# Side-chain preferences of an antibody Fv against a GatB/Yqey domain protein

The target is a GatB/Yqey domain protein from the Microgenomates group, and the sequence used may be a single domain of it. The site is a largely helical surface on which charged side chains surround a small nonpolar patch.

Target sequence: MIAKTLQTKIGEAMKAHDETRTSTLRLLLSAFNYEQINKQHDLTEEEELAVIRREAKKRKEAVEMYKGAGADDRATKEEAELAILQEYLPPEMGEEELAKIIDEAFTQRKSSRIC

Starting Fv, heavy (VH) and light (VL) chains: VH: QVQLVQSGAEVKKPGSSVKVSCKASGGTSNNLAISWVRQAPGQGLEWMGWIATIFDYINYAQKFQGRVIITADESSNTAYMELNSLKSEDTAVYYCAKGPEDLTNGRSYYSDEGLDIWGQGTMVTVSS VL: DIVLTQTPLSLPVSLGDQASISCRSSQSLLDKYGDNSLHWYLQKPGQSPKLLIYKASNRYSGVPDRFSGSGSGTDFTLKISRVEAEDLGVYFCSQEKSIHETTFGAGTKLELK

This is the structural model for those sequences.
């Protein structure tokens, strides 16, 4: 389902000159295409969500390593891509609330969202 | 096919240092994400630390903090592990190892899927 | 610090036996993405360790299907449905809950009776 709408969303991002969103969604589309080839069938909605979670986890881990290395500009780029991918994930109660609050008051927050 | 080739066996005196090299070859990128793991004779595996050049990132196991230095030279695709102030308890085989690289459209990410490629090991003997 | 406890430390078997090895973690290894950061290795005598199972249950490429991994959170199991001579050696579990560090279990020696 998500894969069918993804090309439209890429087109909308291009028209809006949203370069980060355009590139992020193209990478996601590529990840869907690779997974579809590997499984040899169209992805189910559950399989699409698994791909999105995998792509999000890569960015989160990159953010942690870039921050640990003091590379804040690169961490910020990965955070922006992560935020875009998270728009396609179901809300996890508490974790989504905590993640949004962390953007404003990072030092007190757990980095997880509760479903 | 990525291969990790380590420097040869060494015999050291207590109080000295050792530097083991780990050359990566056969990969599709110059990125180095190398873990160092040691094994004393008849004992288990002990993780020492790792370096990920993509992220300019290094981390050490608490036990070795202050005695171990891990570095990399991307131009030669070689990682190094230096252990200082050697004691007889440091007698072990020292391995370098890496996990799978995740490439999507030429972007490299580290993947938490275990250490699938290991060097042949370097025996370091510390004897008085 | 996350501690992995393997049991048994030694497992004598006959060829053809089913074998089961346990790894228990002091903290949950399940993350918010649904992954358990728990891996299994086999080290045969005189060799480097080789990856068998990653993320609790995924067989690494080329690993025979007689090997299976299961478990989630704190309790994990490696099973061998029929032990062959090439399966003898020491089995280690490892964890990467934090991408910043790895720890290993003490190992389980699979050996002939």
């Amino acid at each position: 389902m998500i894969a069918k709408t993804l090309q439209t969303k890429i087109g909308e991002a291009m028209k809006a000159h949203d370069e980060t969103r355009t590139s992020t969604l193209r990478l996601l589309l590529s990840a869907f295409n690779y997974e579809q080839i590997n499984k040899q069938h169209d992805l189910t909605e559950e399989e699409e969500l698994a791909v999105i979670r995998r792509e999000a986890k890569k960015r989160k881990e990159a953010v942690e390593m870039y921050k640990g290395a003091g590379a804040d500009d690169r961490a910020t780029k990965e955070e922006a891509e992560l935020a875009i991918l998270q728009e396609y994930l179901p809300p996890e109660m508490g974790e989504e609330e905590l993640a949004k609050i962390i953007d404003e008051a990072f030092t007190q927050r757990k980095s997880s969202r509760i479903c | 096919q990525v291969q990790l080739v380590q420097s040869g066996a060494e015999v050291k005196k207590p109080g000295s240092s050792v530097k083991v090299s780990c050359k990566a070859s056969g990969g599709t990128s110059n990125n180095l994400a190398i873990s160092w793991v040691r094994q004393a004779p008849g004992q288990g595996l002990e993780w020492m630390g790792w370096i990920a050049t993509i992220f300019d990132y290094i981390n050490y196991a608490q036990k070795f903090q202050g005695r171990v230095i891990i570095t990399a030279d991307e131009s030669s695709n070689t990682a190094y592990m230096e252990l200082n102030s050697l004691k007889s308890e440091d007698t072990a085989v020292y391995y370098c190892a890496k996990g799978p690289e995740d490439l999507t459209n030429g972007r490299s990410y580290y993947s938490d899927e275990g250490l699938d490629i290991w060097g042949q090991g370097t025996m370091v003997t510390v004897s008085s | 610090d996350i501690v992995l406890t393997q049991t048994p430390l030694s497992l004598p078997v006959s060829l053809g036996d089913q074998a089961s090895i346990s790894c228990r973690s002091s903290q949950s290894l399940l993350d918010k993405y649904g992954d358990n950061s728990l891996h299994w290795y086999l080290q045969k005598p005189g060799q480097s360790p080789k990856l068998l199972i990653y993320k609790a249950s995924n067989r690494y490429s080329g690993v025979p299907d007689r090997f299976s991994g299961s478990g989630s959170g704190t309790d994990f199991t490696l099973k061998i449905s029929r032990v062959e001579a090439e399966d003898l050696g020491v089995y280690f579990c490892s964890q990467e809950k934090s991408i910043h560090e790895t720890t290993f279990g003490a190992g389980t020696k699979l050996e002939l009776k």

Residues are numbered sequentially along each chain, without an antibody numbering scheme. Nothing here was measured: every structure and every effect on binding is a computational prediction.

In the starting complex, heavy W50, F55 and Y57 gather around target M65, heavy CDR3 reaches target L27, K58 and E78, and light CDR1 lies against target K57. Each candidate is made from and compared with the reference, the best design up to that point.

## Heavy CDR3 beside target L27

With heavy T104V, the complex is predicted to be about as tightly bound as the reference. The threonine hydrogen-bonds to target K58, whereas valine, similar in size but without a hydroxyl, rests against target L27. The Fv shifts, and heavy N105 loses its own packing against that leucine. The gains and losses seem to cancel, and the mutation is not carried forward.

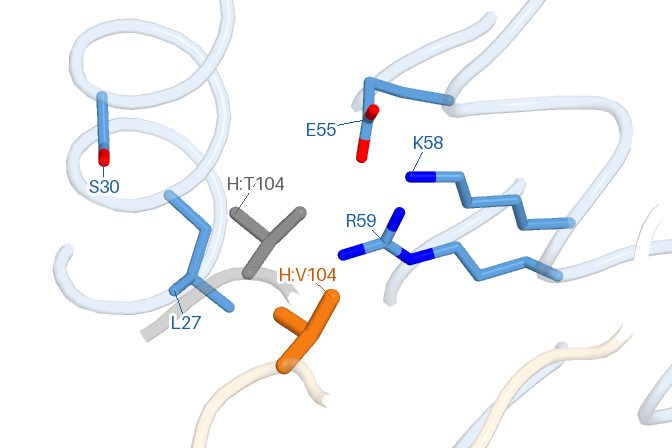
Heavy T104V near target L27 and K58, with the old side chain in gray, the new one in orange and target residues in blue. Only one of the repeated predictions is pictured each time, with dashes for its possible hydrogen bonds; a bond that most other predictions lack is treated as absent in the text.

The heavy N105D variant shows essentially unchanged predicted binding. Asparagine lies against target L27 and hydrogen-bonds to target S30, while aspartate only grazes the leucine. Elsewhere, heavy D112 is no longer close to the like-charged target E61. That relief may offset the loss, or the asparagine may contribute little. The reference stands.

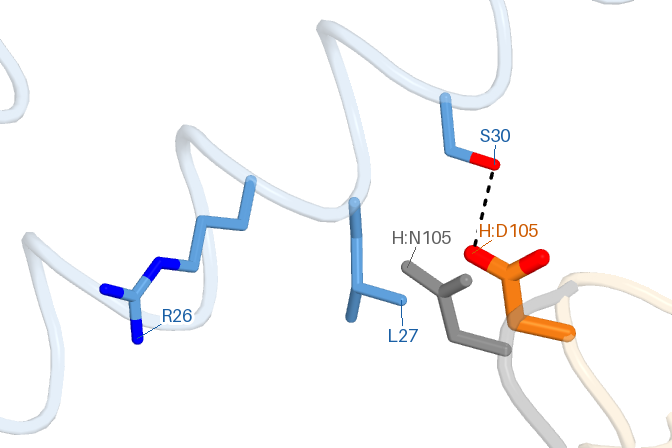
Heavy N105D beside target R26, L27 and S30.

## Light CDR1 and target K57

For light K32P/Y33W/D35E, predicted binding deteriorates sharply. In the reference, light K32 brushes target K60 and E92, light Y33 lies across target R53, A56, K57 and K60, and light D35 forms a salt bridge with target K57. The variant cannot be placed reliably, so its contacts are unknown. A constrained backbone, a larger ring and a longer acid could each disturb this loop, but their effects cannot be separated. None is kept.

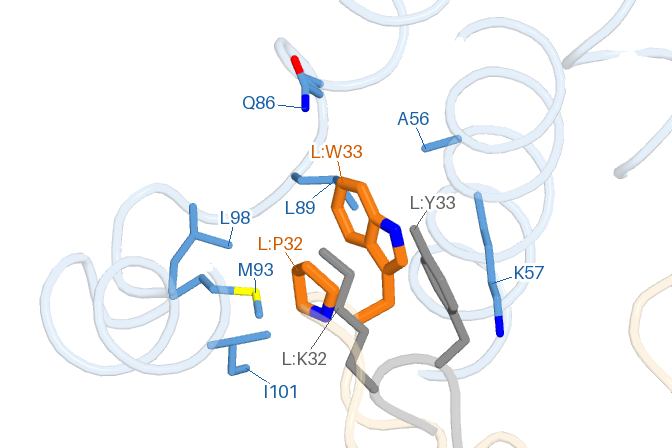
Light Y33W and K32P, with target residues including A56, K57 and Q86.

## The heavy-chain loops and the helix bearing target M65

With heavy D56G, the modelled complex seems just as tightly bound. Both aspartate and glycine make only glancing contact with target A69, which suggests that this side chain adds little. The reference is unchanged.

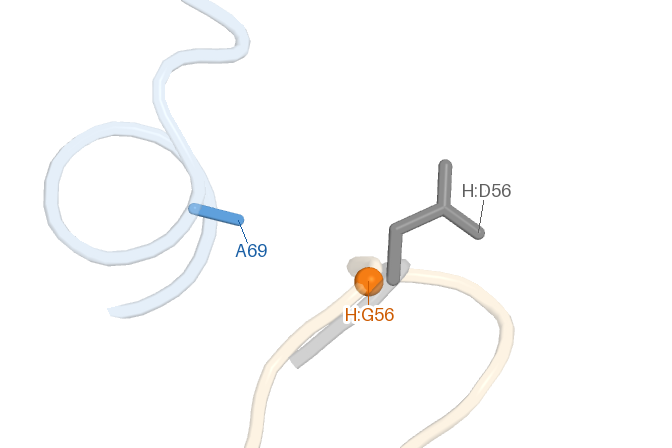
Heavy D56G next to target A69.

The heavy D56K/N105P variant shows poorer predicted binding and is set aside. Heavy K56 skims target A69 much as the aspartate does. Heavy P105 only brushes target L27 and S30, giving up the asparagine's packing and hydrogen bond. Because heavy N105D gives these up without evident cost, their loss is an incomplete explanation. Proline's backbone constraint or the charge reversal at heavy 56 may matter more.

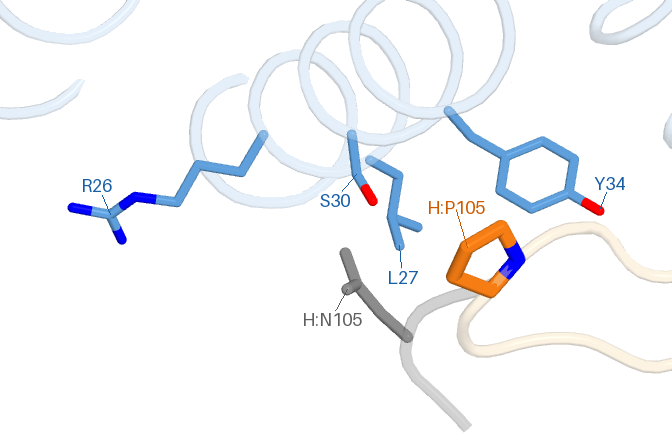
Heavy N105P with target R26, L27, S30 and Y34.

When heavy R107Q is combined with light I99F, computed binding deteriorates, and neither is retained. Heavy R107 forms salt bridges with target E78 and E81, despite lying near the like-charged target R59; neutral glutamine finds no lasting partner. Light I99 sits against target E61 and M65, but the phenylalanine meets target M14, E19 and T22 in a different binding arrangement. Either the lost charge or the added bulk could dislodge the Fv.

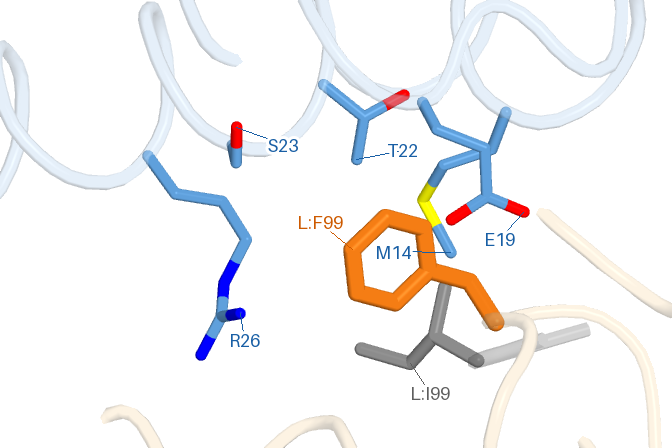
Light I99F near target M14, E19 and T22, with the old binder superimposed on the new pose.

With heavy F55L/Y109K/Y110R, the predicted complex seems far more loosely bound. In the reference, heavy F55 covers target A62, M65 and Y66. Heavy Y109 lies against target K58, R59, A62 and E78 and hydrogen-bonds to the glutamate, while heavy Y110 grazes target E61 and M65. No dependable arrangement emerges for the variant, which is discarded. Removing these rings while adding positive charge near target K58 and R59 is a plausible cause, though no single mutation can be blamed.

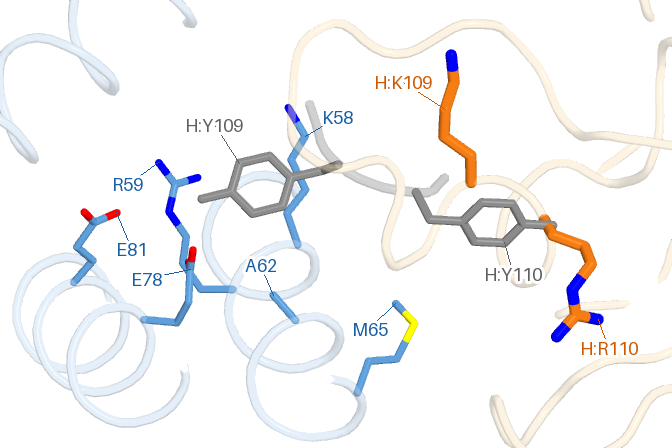
Heavy Y109K and Y110R near target K58, R59, A62 and E78, with the variant superimposed on the earlier design's pose.

## The CDR3 loops around target E61

The heavy D116N/light E96R variant shows better predicted binding and becomes the reference. Neither position touches the target consistently, before or after. The changes appear elsewhere: light I99 extends its packing to target E64, and heavy D112 no longer sits close to target E61. Both mutations make the Fv less negative, which may suit these glutamates or alter how the loops settle. Their separate contributions are unknown.

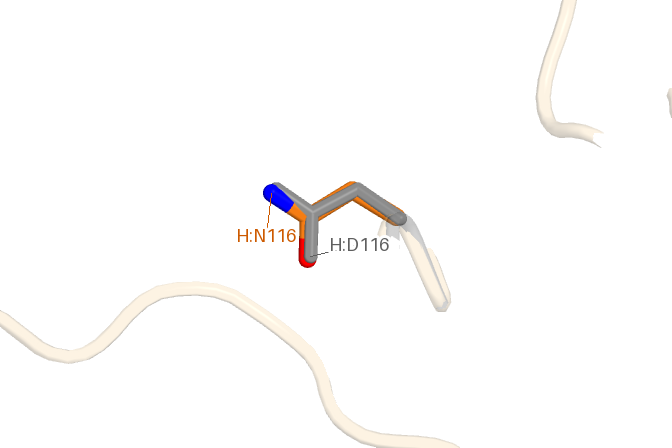
Heavy D116N, with the old binder superimposed on the new pose and no target residue near enough to draw.

For light I99V, predicted binding improves, and this candidate becomes the reference. Isoleucine contacts target E61, E64 and M65; valine, one carbon smaller, keeps E61 and M65 but releases E64. Meanwhile light R96 gains a salt bridge with target E61. The smaller side chain probably lets that charge pair form while preserving nonpolar contact with the methionine.

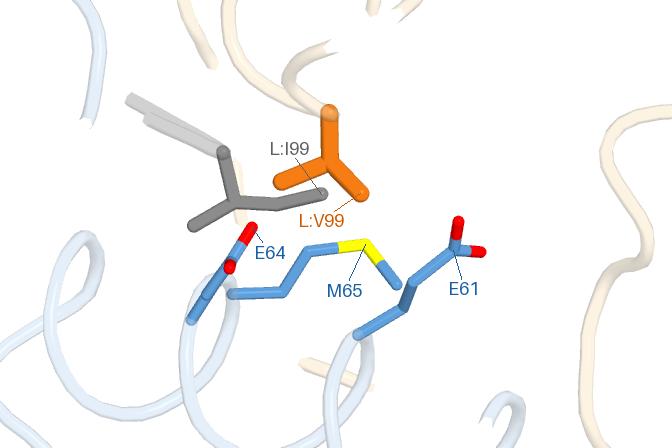
Light I99V against target E61, E64 and M65.

With heavy T104M and light Q27S/V99H, the modelled complex seems more loosely bound. Heavy T104 has no persistent contact in the current reference, and methionine gains none. Light S27 loses the glutamine's faint contact with target F106 and T107. Light H99 abandons the valine's packing against target E61 and M65, the Fv moves, and the light R96 salt bridge disappears. The larger, more polar histidine is a reasonable suspect, although it is not tested alone. The reference stays.

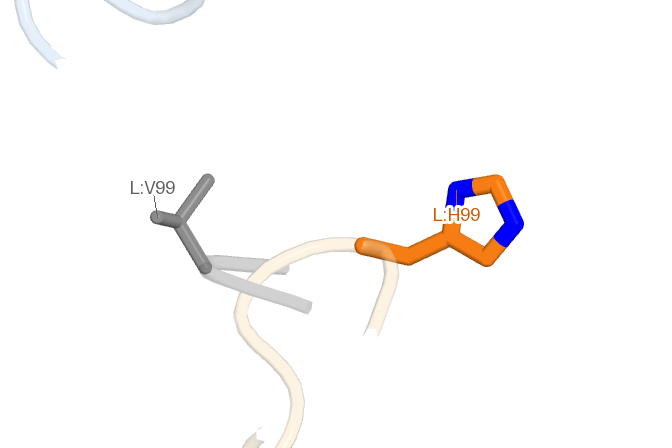
Light V99H, with the old binder superimposed on the new pose and no target residue within drawing range.

## The light-chain loops and their heavy-chain neighbours

The light Y33N variant shows poorer predicted binding and is not adopted. Tyrosine spans target R53, A56, K57 and K60, whereas asparagine contacts only R53, hydrogen-bonding to its backbone. The Fv shifts, breaking the salt bridges from light D35 to target K57 and from light R96 to target E61. Neither the new hydrogen bond nor relief of a repulsion between heavy D102 and target E55 compensates. The ring's broad contact with the aliphatic parts of these basic residues appears to hold neighbouring charge pairs in register.

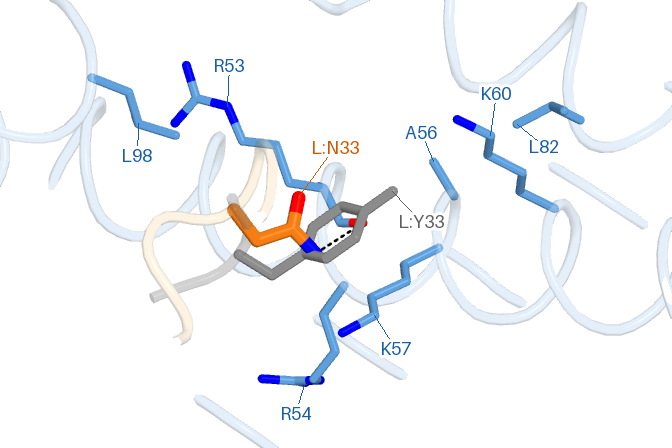
Light Y33N with target R53, A56, K57 and K60.

For light E101P, computed binding deteriorates, so the glutamate stays. Neither residue maintains contact with the target, and the contacts do not explain the result. Proline may restrict the conformation of light CDR3.

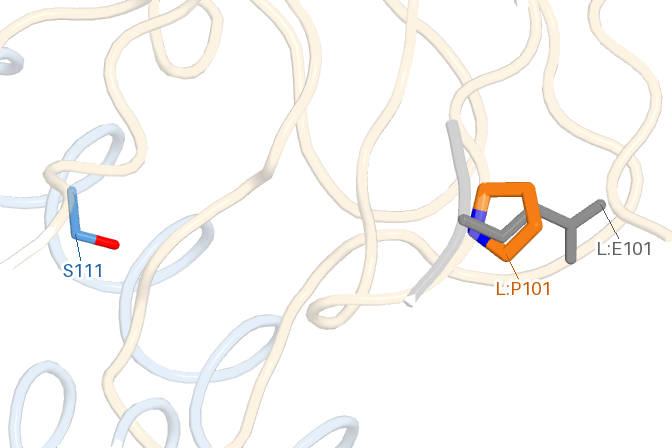
Light E101P near target S111.

With heavy Y110K and light S28R/S98D, the predicted complex seems more loosely bound. Heavy K110 loses the tyrosine's slight contact with target E61, light 28 remains without a stable partner, and light D98 now grazes target E64, acid against acid. As the Fv shifts, heavy S111 gains a hydrogen bond to target E61 and heavy D102 moves away from target E55. However, heavy D102 also stops packing against target K58, and heavy R107 against target L27. The cost cannot be assigned to one mutation, and all are dropped.

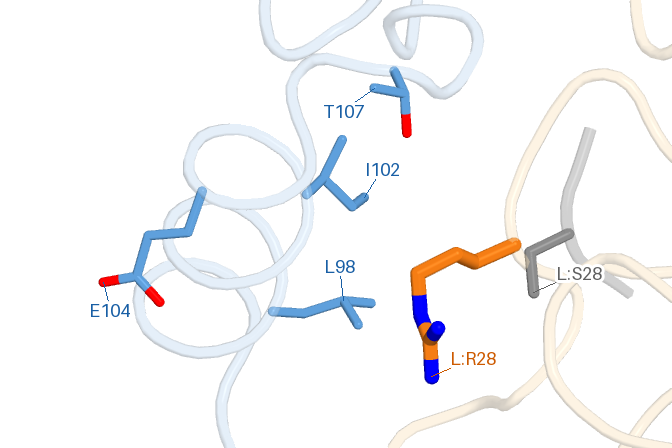
Light S28R with target L98, I102, E104 and T107.

The heavy I54S/T104V/light E101S variant shows better predicted binding and becomes the reference. Heavy 54 skims target Y66 and R74 as either residue, and light 101 stays out of regular contact. Heavy V104 settles against target L27, where the threonine has no lasting partner. The Fv shifts, taking heavy R107 off that leucine and easing the repulsion between heavy D102 and target E55. Valine suits the leucine chemically, but heavy T104V alone makes no clear difference in the starting design, so the gain belongs to the combination.

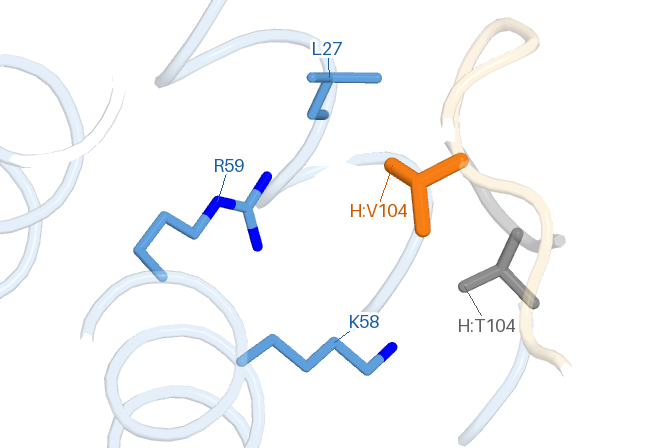
Heavy T104V near target L27, K58 and R59, with the old binder superimposed on the new pose.

## What the target asks of a binder

The best design overall carries heavy I54S/T104V/D116N and light E96R/I99V/E101S. It is predicted to bind far better than the starting Fv, and its interface is modelled with confidence.

Final sequence: VH: QVQLVQSGAEVKKPGSSVKVSCKASGGTSNNLAISWVRQAPGQGLEWMGWIATSFDYINYAQKFQGRVIITADESSNTAYMELNSLKSEDTAVYYCAKGPEDLVNGRSYYSDEGLNIWGQGTMVTVSS VL: DIVLTQTPLSLPVSLGDQASISCRSSQSLLDKYGDNSLHWYLQKPGQSPKLLIYKASNRYSGVPDRFSGSGSGTDFTLKISRVEAEDLGVYFCSQRKSVHSTTFGAGTKLELK

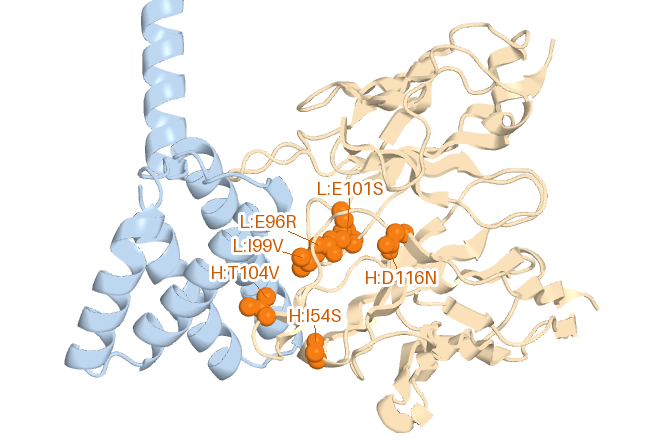
The whole final complex, with the target in pale blue, the binder in pale orange and side chains that differ from the start as orange spheres.

The predictions favor aromatic cover for the helical face. Heavy W50, F55 and Y57 surround target M65, heavy Y109 lies over target K58 and A62 while hydrogen-bonding to E78, and light Y33 spans target R53 to K60. Of these, only light Y33 is probed alone. Compact nonpolar residues complete the packing: valine at light 99 is preferred to isoleucine beside target E61 and M65, and valine at heavy 104 fits target L27.

Around these contacts, the favored design matches charges locally. Acids at light 31 and 35 meet target K57, and heavy D102 meets target K58. Heavy R107 pairs with target E78 and E81, light R96 with target E61, and light K32 with target E92.

The predictions disfavor asparagine at light 33 and proline at light 101. With less certainty, since these changes occur only in combination, they also argue against rings at light 99, proline at heavy 105 or light 32, loss of the charge at heavy 107, and basic residues in place of the tyrosines at heavy 109 and 110.